The target was the bacterial UPF0367 protein DO97_17020, possibly one domain of it.

Target sequence: MFIIDLTLKNNPLALSVQRKTAEDAETIYQEILTAMESGTPTLLALTCEFQTGKRLSVRSSEIAAVQVSEKSSTAAASGRPPGFFAIAQ

Starting nanobody, numbered sequentially along the chain: EVQLVESGGGLVQAGGSLGLSCSASGLTIRGKLIGWYRQAPGKQREFVARILASGKIKYADTVKGRFTISRDNAKNTVYLQMNSLKPEDTAVYYCSSKGINLEKYWGQGTLVTVSS

Structure prediction before any mutation:
Amino acid sequence: MFIIDLTLKNNPLALSVQRKTAEDAETIYQEILTAMESGTPTLLALTCEFQTGKRLSVRSSEIAAVQVSEKSSTAAASGRPPGFFAIAQ
Amino acid sequence: EVQLVESGGGLVQAGGSLGLSCSASGLTIRGKLIGWYRQAPGKQREFVARILASGKIKYADTVKGRFTISRDNAKNTVYLQMNSLKPEDTAVYYCSSKGINLEKYWGQGTLVTVSS
């Protein structure tokens, strides 16, 4: 499972969508990069393969960063991915 | 409206060569997965070749070494150069693109007939 995370320039809201394959994750990652590099802002409407009905829309000019990462489709018994989502306990 | 239009199909003798093109409109091919598929009469549509945004290329084993896929982002066009054609390459060839939300677009196809 691949997670595409978006952060916004002036909004702490974290946005994400998921893709099943590396190829599909690379496609959405590159499309977002192209939109961020464009001199003409566009509205990106994104869906998620693992949350049917999830929809998010974001202006390309408001994206500060995009990240793709691989994650197990089922969490280990501990239930937490290391590092990226680690919290102080 | 998104349109993919294939061209370059025709009749060619075995051992010959043919170049196909796929022109896109309403869709920018940069950053997209673009592929060629084919369907012979009475058979299921099968994968031929695809190119990723990164430039990574994949071919079906049956065409590897004979076919070359390429992309020209400035012309918004994808090409399939077919060499050493065989009668079993006879099919309708389709261009396909997959969008950011996995929407799949198909062209109407171009017929390639390879005679012995």

All structures and binding effects described here were predicted by computation, not measured in a laboratory.

The first candidate was R30L+K32L+I100L. In CDR1, Arg30 grazed the target's Thr34 and Glu37, and Lys32 formed a salt bridge with Glu31. In CDR3, Ile100 packed against target Ile28, Glu31 and Leu46, with a backbone hydrogen bond to Arg19. The combination greatly weakened predicted affinity, and the starting design remained the reference. No reliable pose emerged. Losing the salt bridge may have contributed, but the mutations could not be separated.

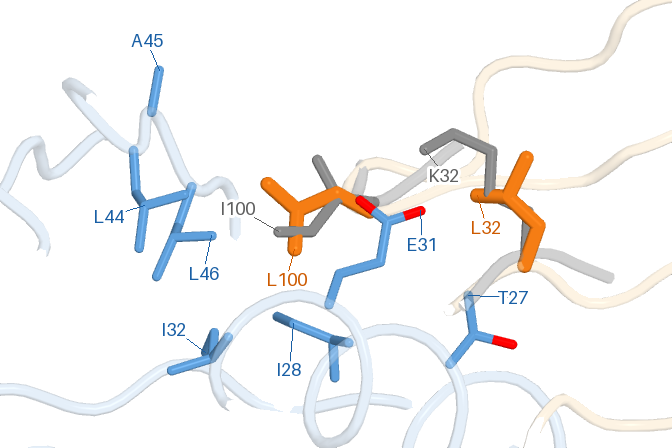
I100L and K32L near target Ile28, Glu31 and Leu46, with old side chains gray, new ones orange and target residues blue. The close-ups each come from a single predicted structure, whose polar contacts are dashed; the text counts only contacts that most of the models share.

A53G removed a CDR2 methyl group that rested on the target's Gln30. It rendered the binder more potent in the prediction and became the reference. Gly53 hardly touched Gln30, but binder Ser54 gained a hydrogen bond to Glu26 and Arg30 settled against Thr34, while Asn101 lost its packing on Thr47. The smaller, more flexible residue probably let the loop sit better against the target helix.

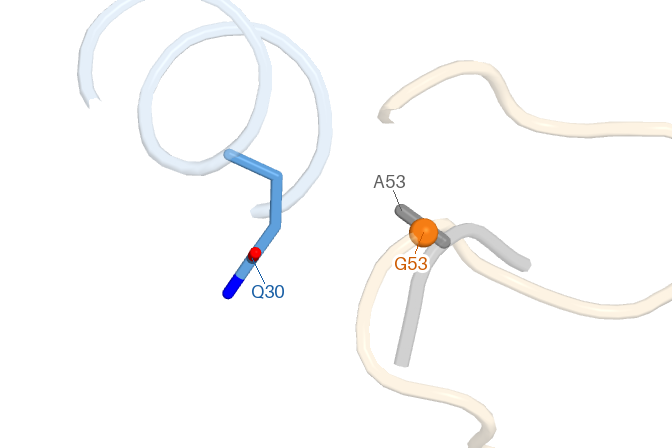
A53G beside target Gln30.

K98N replaced the CDR3 lysine that formed a salt bridge with target Asp24. The computed verdict was a large loss, and the reference stood. The complex could no longer be placed with confidence. Asparagine is shorter and uncharged, so the result suggested that this ion pair helped anchor the binder.

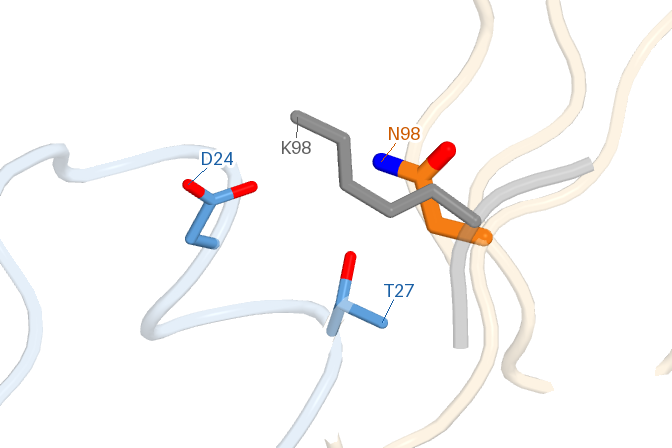
K98N with target Asp24 and Thr27.

In S54H+G99H+N101A, the outgoing Ser54 hydrogen-bonded to target Glu26 and packed there and on Gln30, while Gly99 brushed Thr27 and Glu31. Asn101 hydrogen-bonded to Arg19, Thr47 and the backbone of Ala45 and Thr47. Given these mutations, the binder was expected to bind far worse, and they were dropped. There was no dependable pose. Alanine cannot make asparagine's side-chain hydrogen bonds, though either histidine might also have crowded the interface.

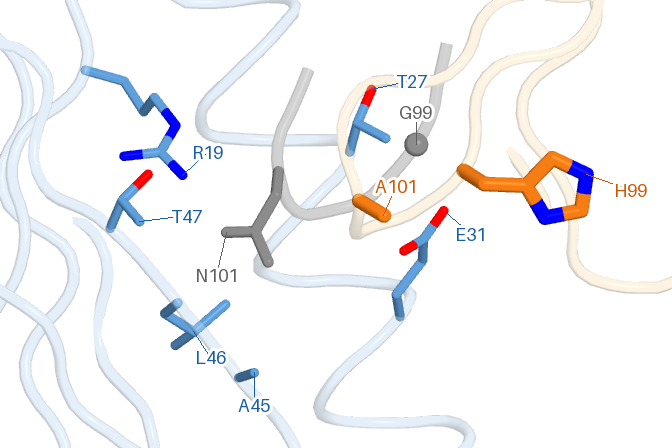
N101A and G99H near target Arg19, Thr27, Glu31, Ala45 and Thr47.

G53F put an aromatic ring where the binder's glycine only skimmed target Gln30. Set against the reference, its predicted binding was inferior, so glycine stayed. Phe53 packed on Gln30 and Asn101 regained Thr47, but binder Leu52 and Ser54 lost their contacts with Glu26, including the hydrogen bond. The ring apparently gained its own contact at its neighbors' expense.

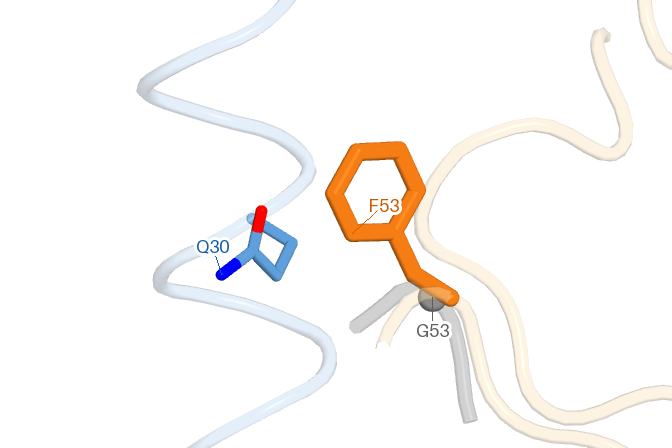
G53F beside target Gln30.

K58R+K98N+I100R changed binder Lys58, which lay at the edge of target Glu23, and Lys98, the partner of Asp24. It also changed Ile100, which packed on Ile28, Glu31 and Leu46 and made backbone hydrogen bonds to Arg19 and Glu31. Modelled affinity fell sharply, and the candidate was discarded. It had no convincing pose. K98N had done as much alone, so little could be learned about either arginine.

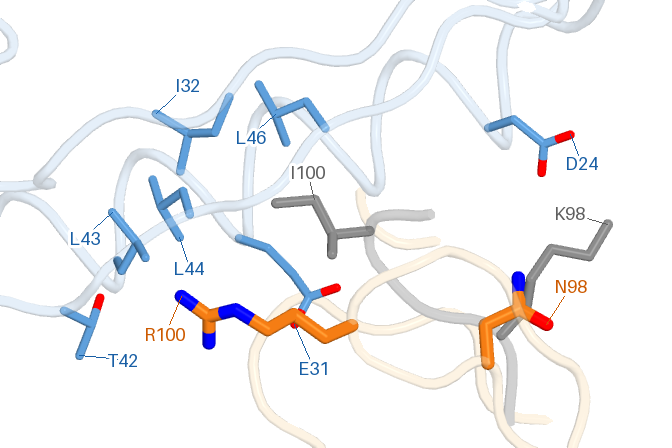
I100R and K98N, laid onto the reference pose, near target Asp24, Glu31, Leu44 and Leu46.

G31H added a side chain in CDR1, where glycine lightly touched the target's Thr27, Gln30 and Glu31. It made the binder less potent in the model and was not kept. His31 hydrogen-bonded to Gln30 and packed on Gln30 and Thr34, and binder Ser54 and Asn101 also gained contacts. However, Arg30 left Thr34, and Ile100 lost its backbone bond to Glu31. Accommodating the ring may have disturbed the fit along the helix.

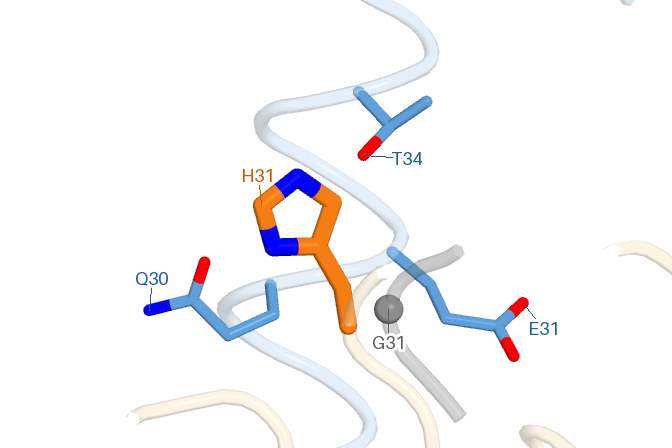
G31H with target Gln30, Glu31 and Thr34.

G31D+K98R+L102F altered the same glycine, the lysine paired with target Asp24, and CDR3's Leu102, which packed on Arg19, Asp24 and Glu49. The predicted result was a heavy loss, leaving the reference unchanged. No trustworthy pose was found. An aspartate near the target's Glu31 could have been repelled, or the larger CDR3 side chains could have fitted poorly, but neither explanation was isolated.

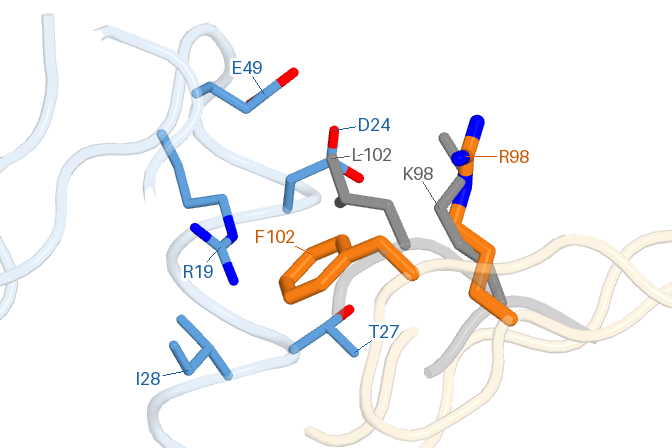
L102F and K98R, laid onto the reference pose, near target Arg19, Asp24 and Glu49.

I100M exchanged the branched binder side chain lying on target Ile28, Glu31 and Leu46 for an unbranched one. With it, the binder was expected to bind better, and this became the reference. Met100 kept that packing and the backbone bonds to Arg19 and Glu31, and it also reached Leu44. Its length and flexibility probably filled the hydrophobic patch between the target's helix and strand more completely.

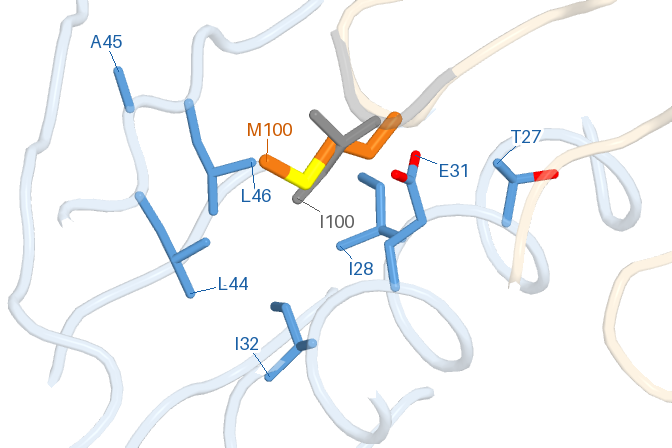
I100M among target Ile28, Glu31, Leu44 and Leu46.

G53Y placed tyrosine at the binder glycine that grazed target Gln30. Compared with the reference, computed binding was far inferior, and the mutation was rejected. Tyr53 packed on Gln30 and Thr34, and binder Lys56 gained a salt bridge to Glu26. Meanwhile Ser54 lost Gln30, and Asn101 lost its hydrogen bond to Arg19. Bulk here seemed to shift the binder enough to affect even CDR3.

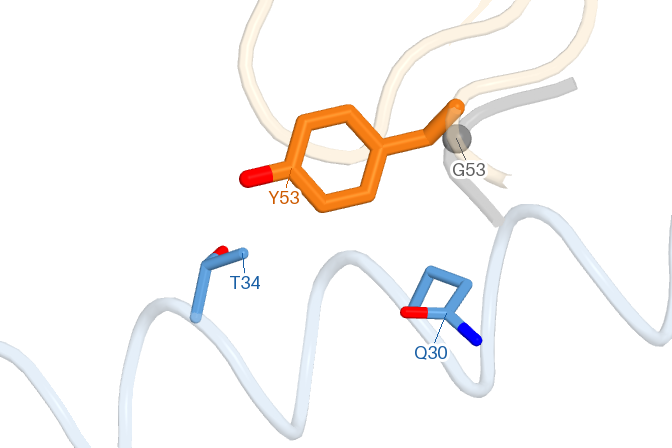
G53Y with target Gln30 and Thr34.

L52A+G53N+L102I changed binder Leu52, which packed on target Glu23, Gly53 beside Gln30, and Leu102, then resting on Asp24 and Glu49. Predicted affinity was much weaker, and the reference held. With no reliable pose, the cause stayed open, although the result was consistent with position 53 disfavoring side chains.

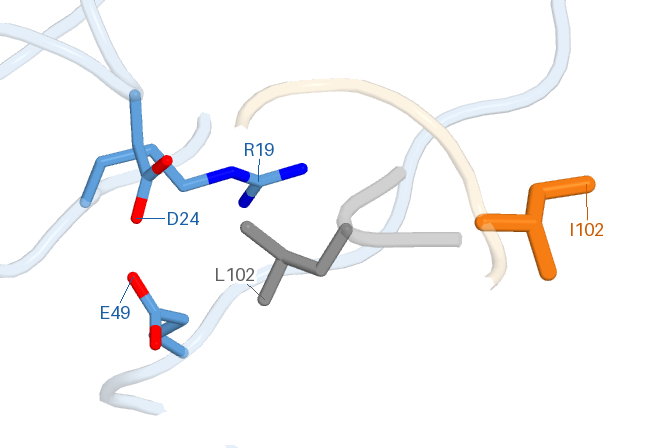
L102I, laid onto the reference pose, near target Arg19, Asp24 and Glu49.

L52Y enlarged the binder leucine lying against target Glu23. It left the binder far less potent in the prediction, so leucine was retained. Tyr52 hydrogen-bonded to Glu23 and packed on Glu23 and Glu26, and Met100 picked up Thr27, but binder Arg50 lost its packing on Glu23. The ring may have crowded Arg50, though the contacts did not explain so large a drop.

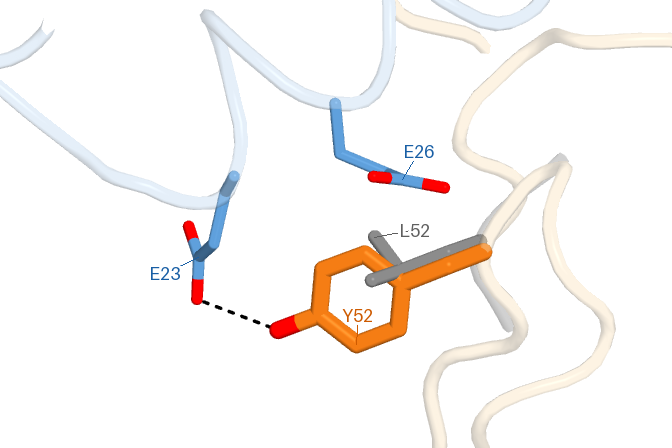
L52Y with target Glu23 and Glu26.

G53D introduced an acid at the binder glycine just touching target Gln30. The modelled verdict was a large loss, and glycine again stayed. Asp53 packed on Gln30, while binder Ser54 lost that contact and Asn101 lost Leu46. Crowding was the likely problem, perhaps compounded by negative charge near an already acidic helix.

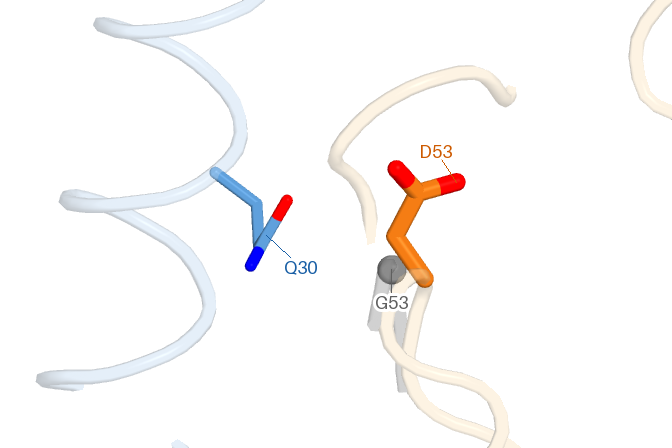
G53D beside target Gln30.

L102S made a small polar residue of the binder leucine packed on target Asp24 and Glu49. So changed, the binder was expected to bind worse, and the reference was kept. Ser102 hydrogen-bonded to Glu49 but gave up the packing. A bond that competes with water probably could not repay the lost buried surface.

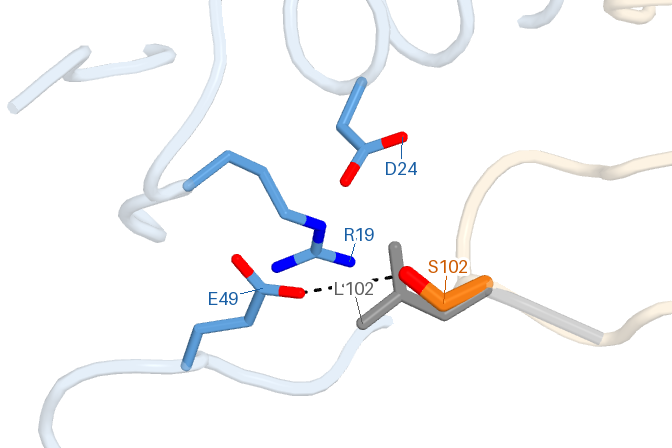
L102S with target Arg19, Asp24 and Glu49.

R30A+S54N+I57T replaced binder Arg30, which packed on target Thr34, Ser54, which by then packed only on Gln30, and Ile57, which had no steady contact. Against the reference, predicted binding was superior, and all three mutations were carried forward. Asn54 hydrogen-bonded to Glu26 and packed on Glu26 and Gln30. Ala30 only brushed Glu31 and Thr34, and Thr57 stayed clear. The amide's longer reach was a plausible reason, but no candidate tested it alone.

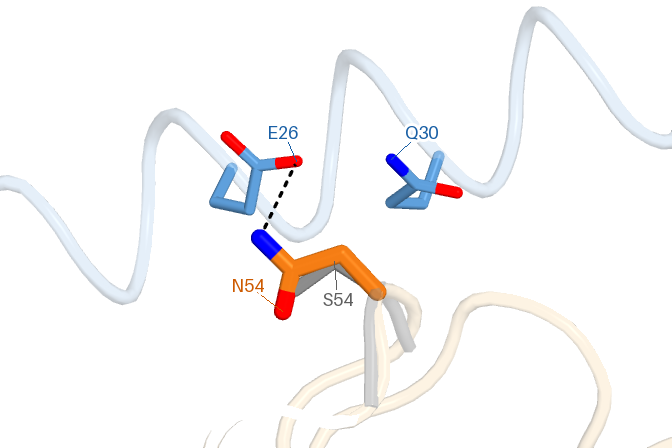
S54N with target Glu26 and Gln30.

A30T enlarged the binder alanine that lightly touched target Glu31 and Thr34. Computed affinity stayed about as it was, and alanine remained. Thr30 packed on Thr34, a contact that appeared to be worth little.

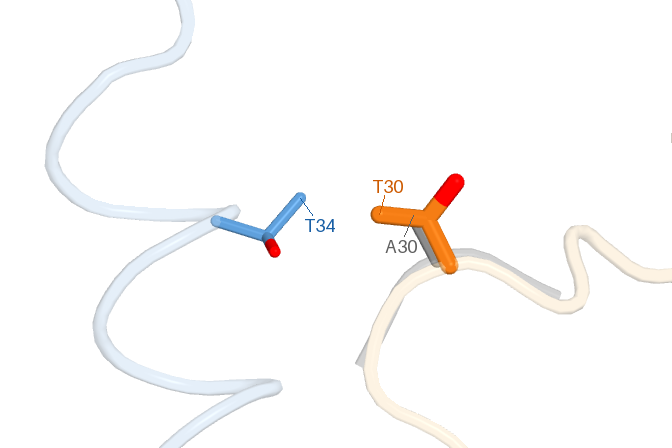
A30T beside target Thr34.

G31V+L33F+L102H changed binder Gly31, which skimmed the target helix from Thr27 to Thr34, Leu33, which packed on Glu23, and Leu102, which lay on Arg19, Asp24 and Glu49. It rendered the binder far less potent by prediction and was set aside. No credible pose remained. Added bulk at any of these close contacts could have been responsible.

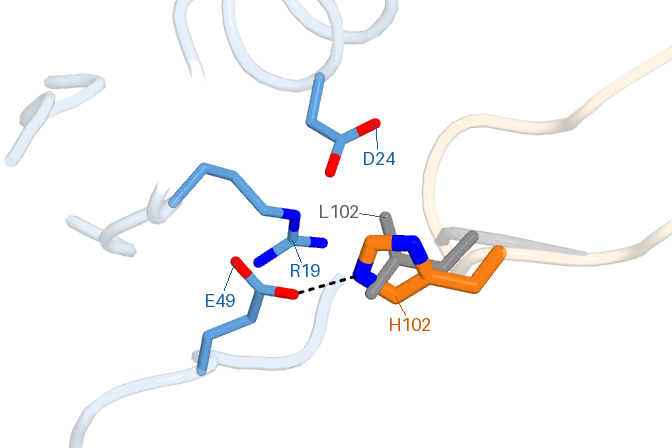
L102H near target Arg19, Asp24 and Glu49.

K56S shortened a CDR2 lysine with no steady target contact. The predicted verdict was neutral, and the reference stood. Ser56 made no steady contact either, as would suit a position outside the interface, and binder Leu52 gained packing on Glu26 without evident benefit.

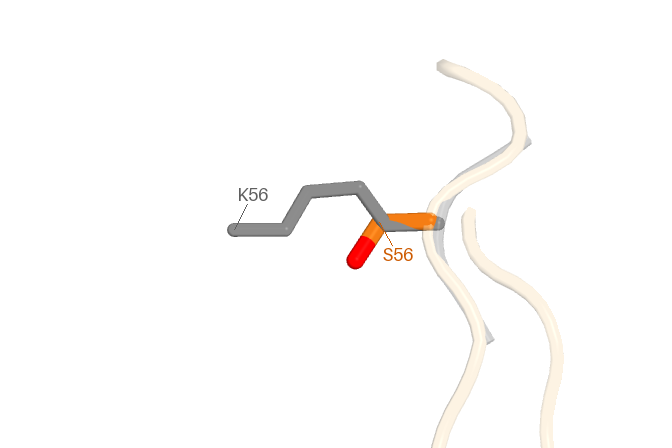
K56S, with no target residue close enough to be drawn.

The best design overall carried R30A+A53G+S54N+I57T+I100M. It had a confidently modelled interface and was predicted to bind far better than the starting nanobody.

Final sequence: EVQLVESGGGLVQAGGSLGLSCSASGLTIAGKLIGWYRQAPGKQREFVARILGNGKTKYADTVKGRFTISRDNAKNTVYLQMNSLKPEDTAVYYCSSKGMNLEKYWGQGTLVTVSS

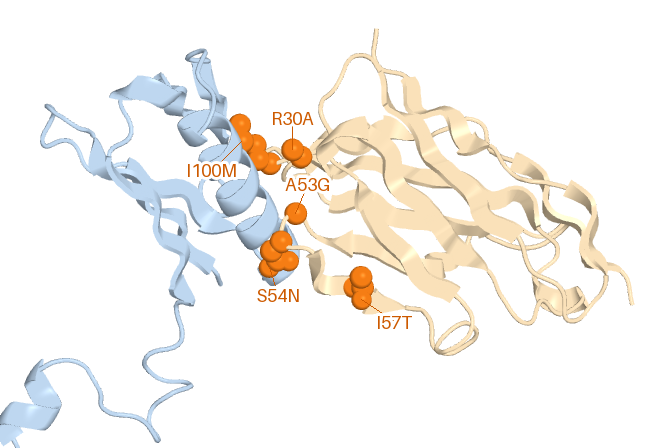
The final complex, with the target pale blue, the binder pale orange and side chains that differ from the start as orange spheres.

The predictions favored a binder that met the target's acidic helix with positive charges: Lys98 at Asp24, Arg50 at Glu23 and Lys32 at Glu31, although only Lys98 was tested alone. In CDR3, they favored a long, flexible hydrophobe at position 100 to cover target Ile28, Leu44 and Leu46, and leucine over serine at 102. Every reference also kept Asn101, whose amide suited the target's strand backbone at Ala45 and Thr47. In CDR2, the preferred design had leucine at 52 against Glu23, glycine at 53, and asparagine at 54 bonding to Glu26, the last supported only in combination.

Binder positions 30 and 56 tolerated the single changes tried. The predictions disfavored removing the charge at 98, placing rings at 31, 52 or 53, and putting an acid at 53. New contacts with target Gln30 or Thr34 were generally a poor trade when they displaced existing ones.